# A minibinder against a Cyclobacteriaceae nucleotidyltransferase

The target, a nucleotidyltransferase from Cyclobacteriaceae or possibly one domain of it: MNFTHPAHQEMLFALIDGQVDFILIGGYAVIYHGYVRTTGDMDVWVKPTNENKEKLLNVFRKLRFDPEGVEIIAKMDFSGVVVFHVGVEPERIDFLSKVQGLNFDEAYNNKASLKVKNFQIPVLRLDDLITNKLLSGRTKDKADVEYLIKINQR

The starting binder, 88 residues long: MTAEELENASIVELIRLFLRALREDDDESVDILIDALAAFRARAKREGDEANLRVGANVQNYVAAYYGFPLGQTPEEFREAYREYLRQ

In silico complex, binder last:
């Protein structure tokens, strides 16, 4: 897989090095499963625990993110529903703790793996991706599902 | 799986079971799940649950696309399309 922006790949490697519990979802997961299309943002699903939050904050500090922004995230309670982003278009990365219709631990146990150099990046498995998109029902989600059926059909 | 096991299944559970049955070519489970989906959609209609009506239609269309059936069929037309598929 070719990442749209070097910053996305750099973040994924940093998350793995920091032992952050996460799953790559959204447009990159659709591309991983064989739909050749563009995607803008990178969407990262993080384990909803404050222990995982601390690992994530350490990654952000190592990447030298603005301390004021890091402190805003540090005040969030990851055991609840959190949504935030880092960076700006076209290098924006969205982080979220909740994905409709899915449980993090279950999805993580069933995850697919994307190999990039020596890294194994957790990616949302096809069935979970389809489940989430069927629940959302947006026009682009319907298009993604139709294409994923076609290329994975036997 | 049995119809009794599916009596109170959420739409998320039905989706997961459909995806598994399709992956395993388990025609018997698909047949049961089509009936369960129709019952789910009928309940959503009686309750005026627009979100669940929409999701139920999305699930039916996913399965129809998998088999090459027309999209947007009524639940009854979809069930008949599946019966015809099984006769082949």
């Amino acid at each position: 897989m070719n990442f749209t922006h070097p910053a996305h790949q750099e973040m994924l490697f940093a998350l793995i090095d920091g032992q952050v519990d996460f799953i790559l979802i959204g447009g990159y997961a659709v591309i991983y499963h064989g739909y050749v299309r563009t995607t803008g943002d990178m969407d990262v699903w993080v384990k909803p625990t404050n222990e995982n939050k601390e690992k994530l904050l350490n990654v952000f500090r190592k990447l030298r993110f603005d301390p004021e922004g890091v402190e805003i995230i540090a005040k969030m309670d990851f055991s609840g529903v959190v949504v935030f982003h880092v960076g700006v278009e076209p290098e924006r990365i969205d982080f979220l703790s909740k994905v409709q219709g899915l449980n993090f631990d279950e999805a993580y146990n069933n995850k697919a793996s994307l190999k990039v150099k020596n890294f194994q990046i957790p990616v949302l498995r096809l069935d979970d991706l389809i489940t989430n998109k069927l629940l959302s029902g947006r026009t682009k989600d319907k298009a993604d599902v139709e294409y994923l059926i076609k290329i994975n059909q036997r | 799986m049995t119809a009794e096991e599916l009596e109170n299944a959420s739409i998320v559970e039905l989706i997961r079971l459909f995806l598994r049955a399709l992956r395993e070519d388990d025609d018997e489970s698909v047949d049961i799940l089509i009936d369960a989906l129709a019952a789910f959609r009928a309940r959503a209609k009686r309750e005026g649950d627009e979100a669940n009506l929409r999701v139920g239609a999305n699930v039916q269309n996913y399965v129809a696309a998998y088999y090459g059936f027309p999209l947007g069929q009524t639940p009854e037309e979809f069930r008949e399309a599946y019966r015809e598929y099984l006769r082949q």

The site is a largely helical surface toward the target's C terminus, with a hydrophobic patch formed by Ile130, Leu134, Leu135 and Ile149. The binder covers it with Val12, Ile15 and Leu19 from helix 2 and Val55, Tyr62 and Ala65 from helix 4. Around the patch, binder Arg16 and Arg23 pair with target Glu106 and Asp127, while binder Arg54 and Asn58 hydrogen-bond to the target backbone.

All structures and binding effects described here come from computation, and none has been measured in the laboratory. Each variant is compared with the parent sequence, meaning the best design up to that point.

## The polar contacts

The replacement N58M, in helix 4, is strongly disfavored by the calculation. The parent's Asn58 hydrogen-bonds to the backbone of target Leu134, whereas the variant cannot be placed on the target with confidence. Methionine has no side-chain donor, so it probably leaves that backbone group covered but unsatisfied.

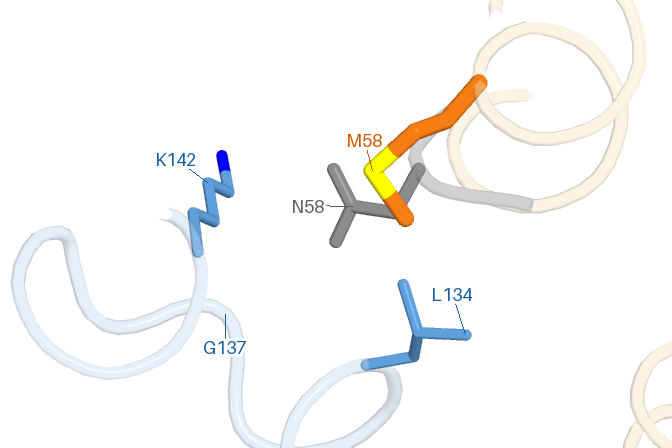
N58M near target Leu134, Gly137 and Lys142, with the old side chain in gray, the new one in orange and target residues in blue. The close-ups each come from a single predicted structure, whose polar contacts are dashed; the text follows the consensus of the predictions, so the two can differ.

With R23K, in helix 2, predicted affinity is essentially unchanged. Lysine keeps the salt bridge to target Asp127, and binder Ile15 picks up a contact with target Leu135. Either long, basic side chain appears to serve here, and the parent sequence keeps its arginine.

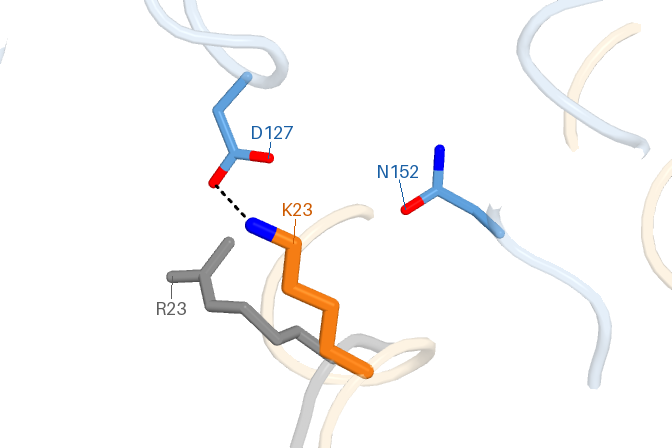
R23K with target Asp127 and Asn152.

A variant combining R16Q and R54K is inferior by the score. In the parent, Arg16 pairs with target Glu106 and Arg54 bonds to the backbone of target Ser136; the variant has no reliable binding mode. Glutamine gives up the charge and lysine offers fewer hydrogen-bond donors, but their effects cannot be separated.

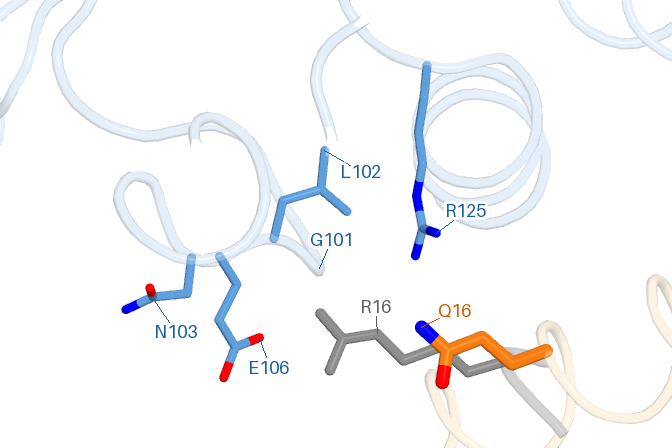
R16Q beside target Gly101, Leu102, Asn103, Glu106 and Arg125.

R16S alone is expected to reduce affinity sharply. Serine is neutral and much too short to stand in for arginine opposite target Glu106, and the modelled complex becomes uncertain. The salt bridge seems to be an important anchor for helix 2.

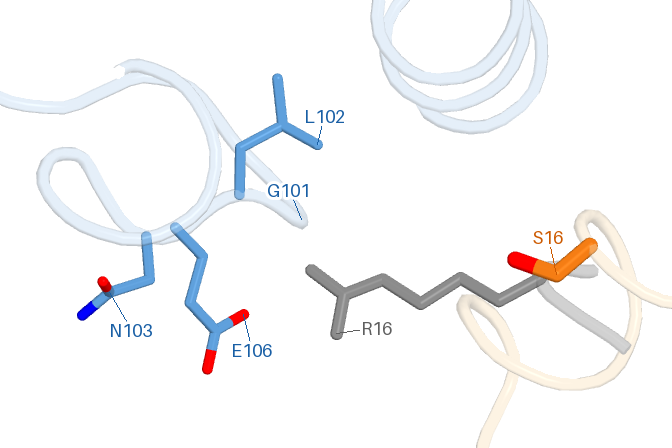
R16S with target Gly101, Leu102, Asn103 and Glu106.

## The hydrophobic patch and its borders

The predicted effect of I15H is strongly negative. Binder Ile15 rests against target Thr131 and Leu134, and with histidine no dependable pose emerges. A flat, polar ring is presumably a poor substitute for a branched hydrocarbon on this surface.

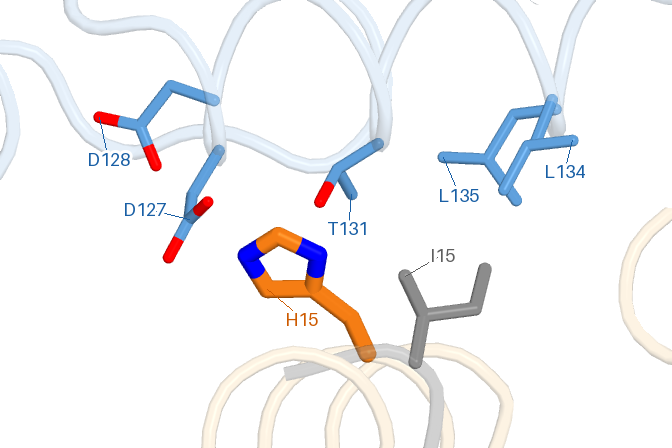
I15H superposed on the parent's pose, with target Asp127, Asp128, Thr131, Leu134 and Leu135.

For Y62M, predicted affinity is much lower. The ring of binder Tyr62 spans target Ile130, Leu134 and Ile149, while the methionine variant finds no convincing position. Methionine is hydrophobic too, so the loss suggests that the shape of tyrosine matters, and perhaps its hydroxyl.

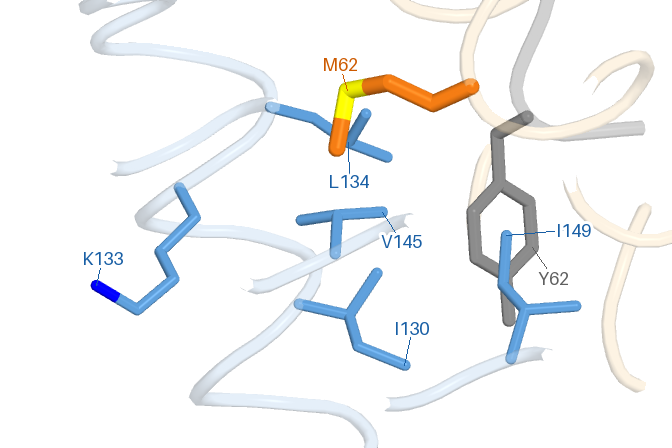
Y62M overlaid on the parent's pose, among target Ile130, Lys133, Leu134, Val145 and Ile149.

R23L is far inferior by the score. Leucine cannot form the salt bridge to target Asp127, and the docking becomes unreliable. Since lysine is tolerated, the likely requirement is a positive charge that reaches the carboxylate.

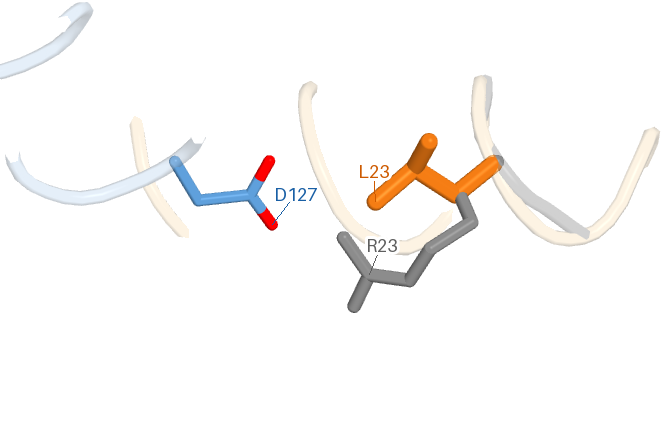
R23L opposite target Asp127, shown in the parent's pose.

Pairing N58M with A65G is disfavored by the calculation. The replacements remove the asparagine that bonds to target Leu134 and the methyl group that touches target Ile149, and the binder's placement is again in doubt. N58M is damaging by itself, so this variant says little about the glycine.

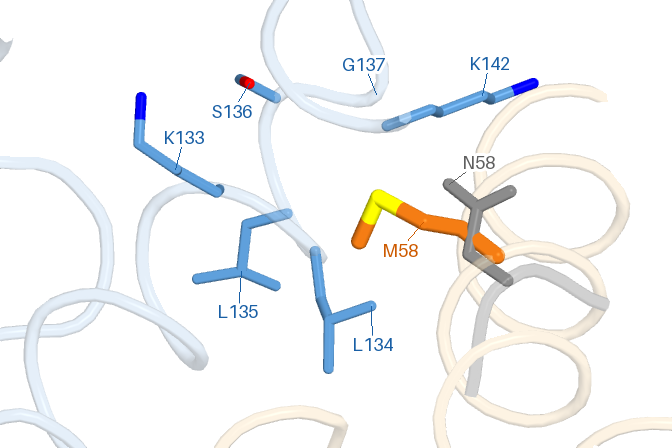
N58M set on the parent's pose, with target residues Lys133 through Gly137 and Lys142.

V55L is expected to reduce affinity substantially. Binder Val55 lies against target Leu135, and the leucine variant yields no trustworthy complex. The chemistry is similar, which points to size: the longer side chain may hold helix 4 away from the target. The starting design remains the parent sequence.

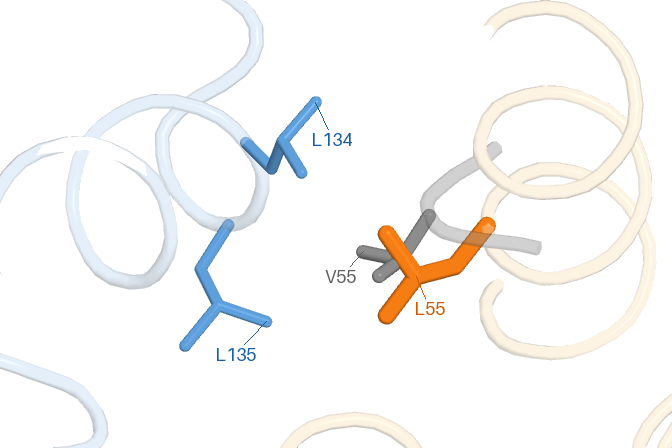
V55L next to target Leu134 and Leu135.

## Helix 4 and its neighbors

With A57E and V59T together, predicted affinity is higher. Neither helix 4 position has a steady target contact in the parent. Afterward Glu57 still has none, and Thr59 only grazes target Leu134. The contacts do not explain the gain, and neither replacement can be credited alone. Both are carried into the new parent sequence.

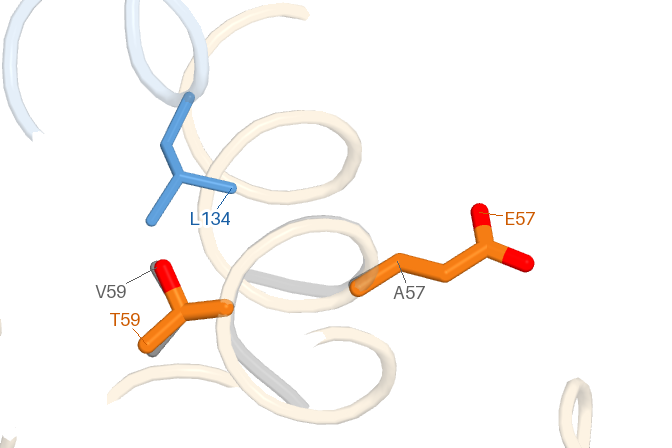
V59T and A57E, with target Leu134.

The combination of L19F and Y85Q has a negative predicted effect. Phe19 meets target Asp127 and Ile130 just as leucine does. In helix 5, however, the parent's Tyr85 hydrogen-bonds to target Arg154, and the shorter glutamine makes no lasting contact. Binder Tyr62 also loses a contact it has in this parent with target Val145. The missing hydrogen bond is a plausible cause, though the larger residue at 19 may contribute.

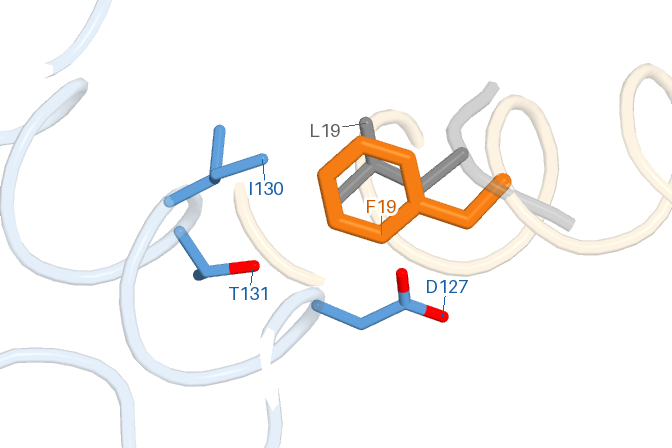
L19F against target Asp127, Ile130 and Thr131.

The calculation heavily disfavors V12L. Binder Val12, in helix 2, fits against target Gly101 and Leu135, and the leucine variant has no well-defined pose. Glycine lets a partner come close to the backbone, so there is probably little room for a longer side chain.

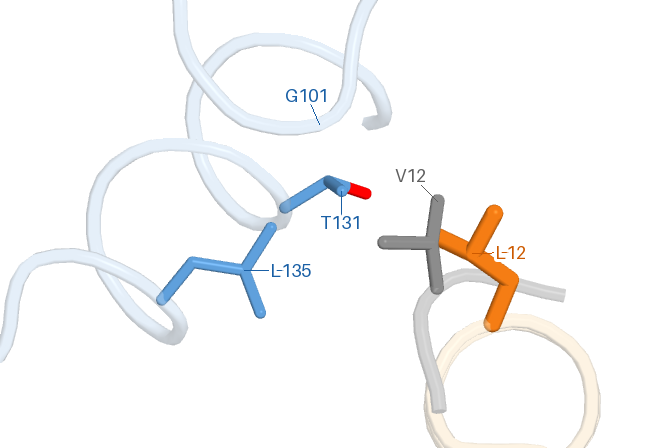
V12L with target Gly101, Thr131 and Leu135.

Predicted affinity is much lower when R16K is combined with Y62W. In this parent, Arg16 both pairs with target Glu106 and bonds to the backbone of Gly101, while Tyr62 touches target Ile130, Leu134, Val145 and Ile149. The variant cannot be positioned reliably. Lysine may be unable to serve both partners, or tryptophan may be too large, and neither is tested alone.

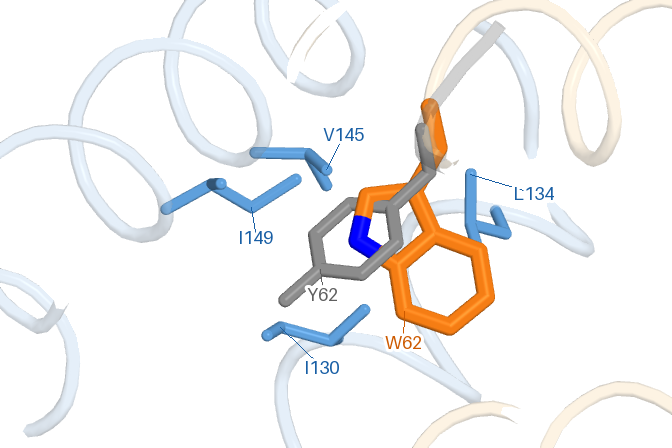
Y62W among target Ile130, Leu134, Val145 and Ile149.

## The target's C terminus and the surface around Leu135

A65G on its own is expected to enhance affinity greatly. Glycine gives up the alanine's contact with target Ile149 but keeps its backbone hydrogen bond to Gln153. Binder Tyr62 loses touch with target Val145, while binder Tyr66 gains a backbone-to-backbone hydrogen bond with target Arg154. Glycine usually costs helix stability, but here the missing methyl or the added backbone freedom may let the target's tail settle against the binder. The earlier pairing with N58M, made on a different parent, may have masked this benefit. Gly65 joins the parent sequence.

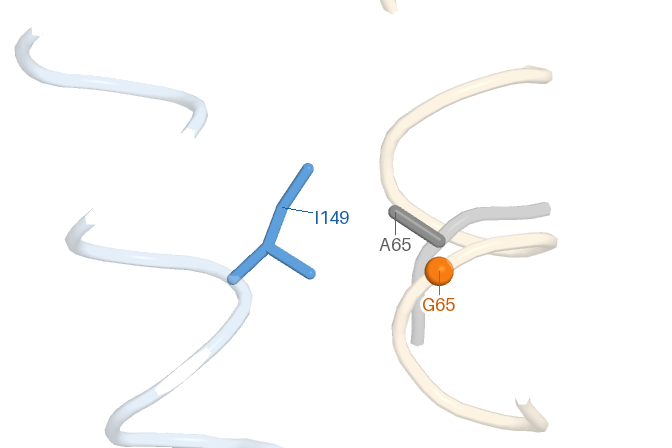
A65G beside target Ile149.

A variant carrying R54K and Y67L is far inferior by the score. Arg54 lies against target Gly137 in this parent, whereas Lys54 comes close to the like charge of target Lys142. Leu67 still touches target Arg154, as the tyrosine does, and binder Leu22 gains a backbone hydrogen bond to that arginine. Repulsion between the lysines is one possible cause, and loss of the aromatic surface against Arg154 is another.

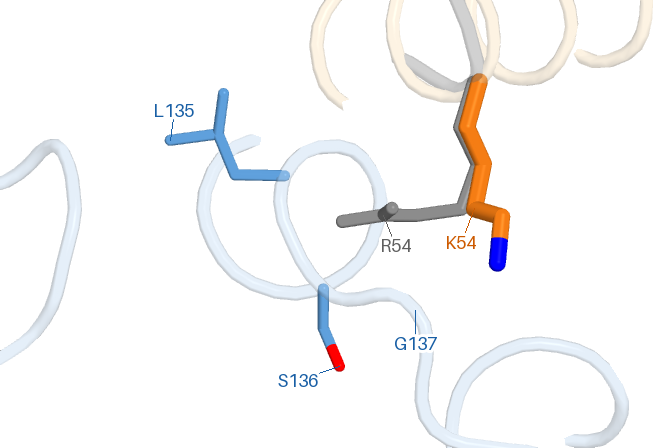
R54K near target Leu135, Ser136 and Gly137.

V55A is favored by the calculation. Alanine keeps the contact with target Leu135, and binder Ile11 now reaches that leucine as well. Taken with the result for V55L, this suggests a tight spot where a smaller side chain lets the binder sit closer. Ala55 is carried forward.

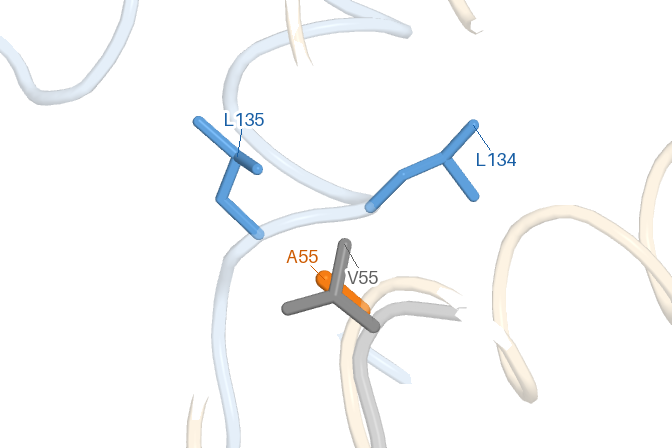
V55A with target Leu134 and Leu135.

For A55P, the predicted effect is strongly negative. The parent's Ala55 touches target Leu135, but the proline variant gives no credible binding mode. Proline is compact, yet it lacks the backbone NH and likely distorts helix 4 where it meets the target. Alanine stays.

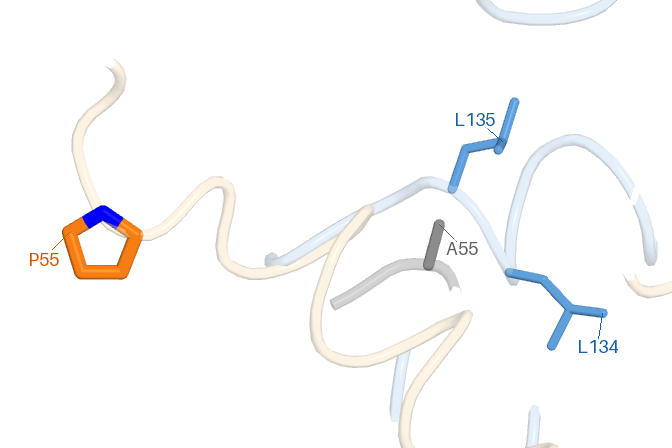
A55P superposed on the parent's pose, with target Leu134 and Leu135.

## The interface as a whole

The best design overall carries V55A, A57E, V59T and A65G. Its predicted affinity is much higher than that of the starting binder, and its interface is modelled with confidence.

Its sequence: MTAEELENASIVELIRLFLRALREDDDESVDILIDALAAFRARAKREGDEANLRAGENTQNYVAGYYGFPLGQTPEEFREAYREYLRQ

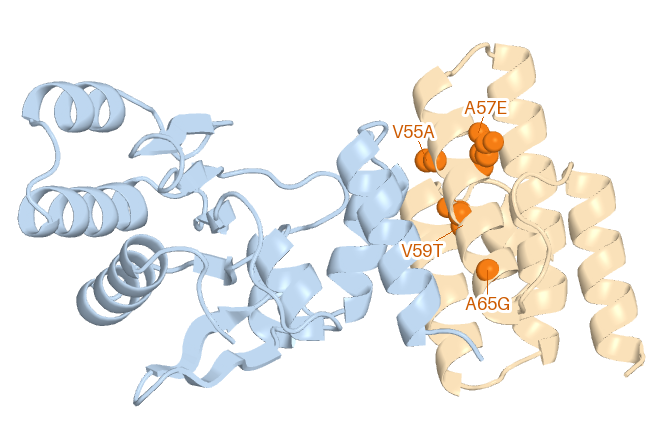
The final complex, with the target in pale blue, the binder in pale orange and side chains that differ from the start as orange spheres.

The predictions favor a closely fitted hydrophobic center. Binder Ile11, Val12 and Ala55 gather around target Leu135, while Ile15, Leu19 and Tyr62 cover Ile130, Thr131, Leu134 and Ile149 between them. Position 15 appears to need an aliphatic side chain, and 62 does best with tyrosine, which in the final model also hydrogen-bonds to target Asn152.

At the rim, the calculations favor arginine at binder position 16 for target Glu106 and Gly101, arginine or lysine at 23 for Asp127, and asparagine at 58 for the backbone of Leu134 and Ser136. Glycine is favored at 65, where the target's tail is met by binder Tyr66, Tyr67 and Tyr85. Keeping the latter two tyrosines and Arg54 looks prudent, although they are only tested in combinations, as are the jointly favored Glu57 and Thr59.

The predictions argue against leucine at 12 or 55, proline at 55, histidine at 15, methionine at 58 or 62, and loss of the positive charge at 16 or 23. On this target, the clearest predicted gains come from trimming side chains at 55 and 65 while keeping the polar anchors in place.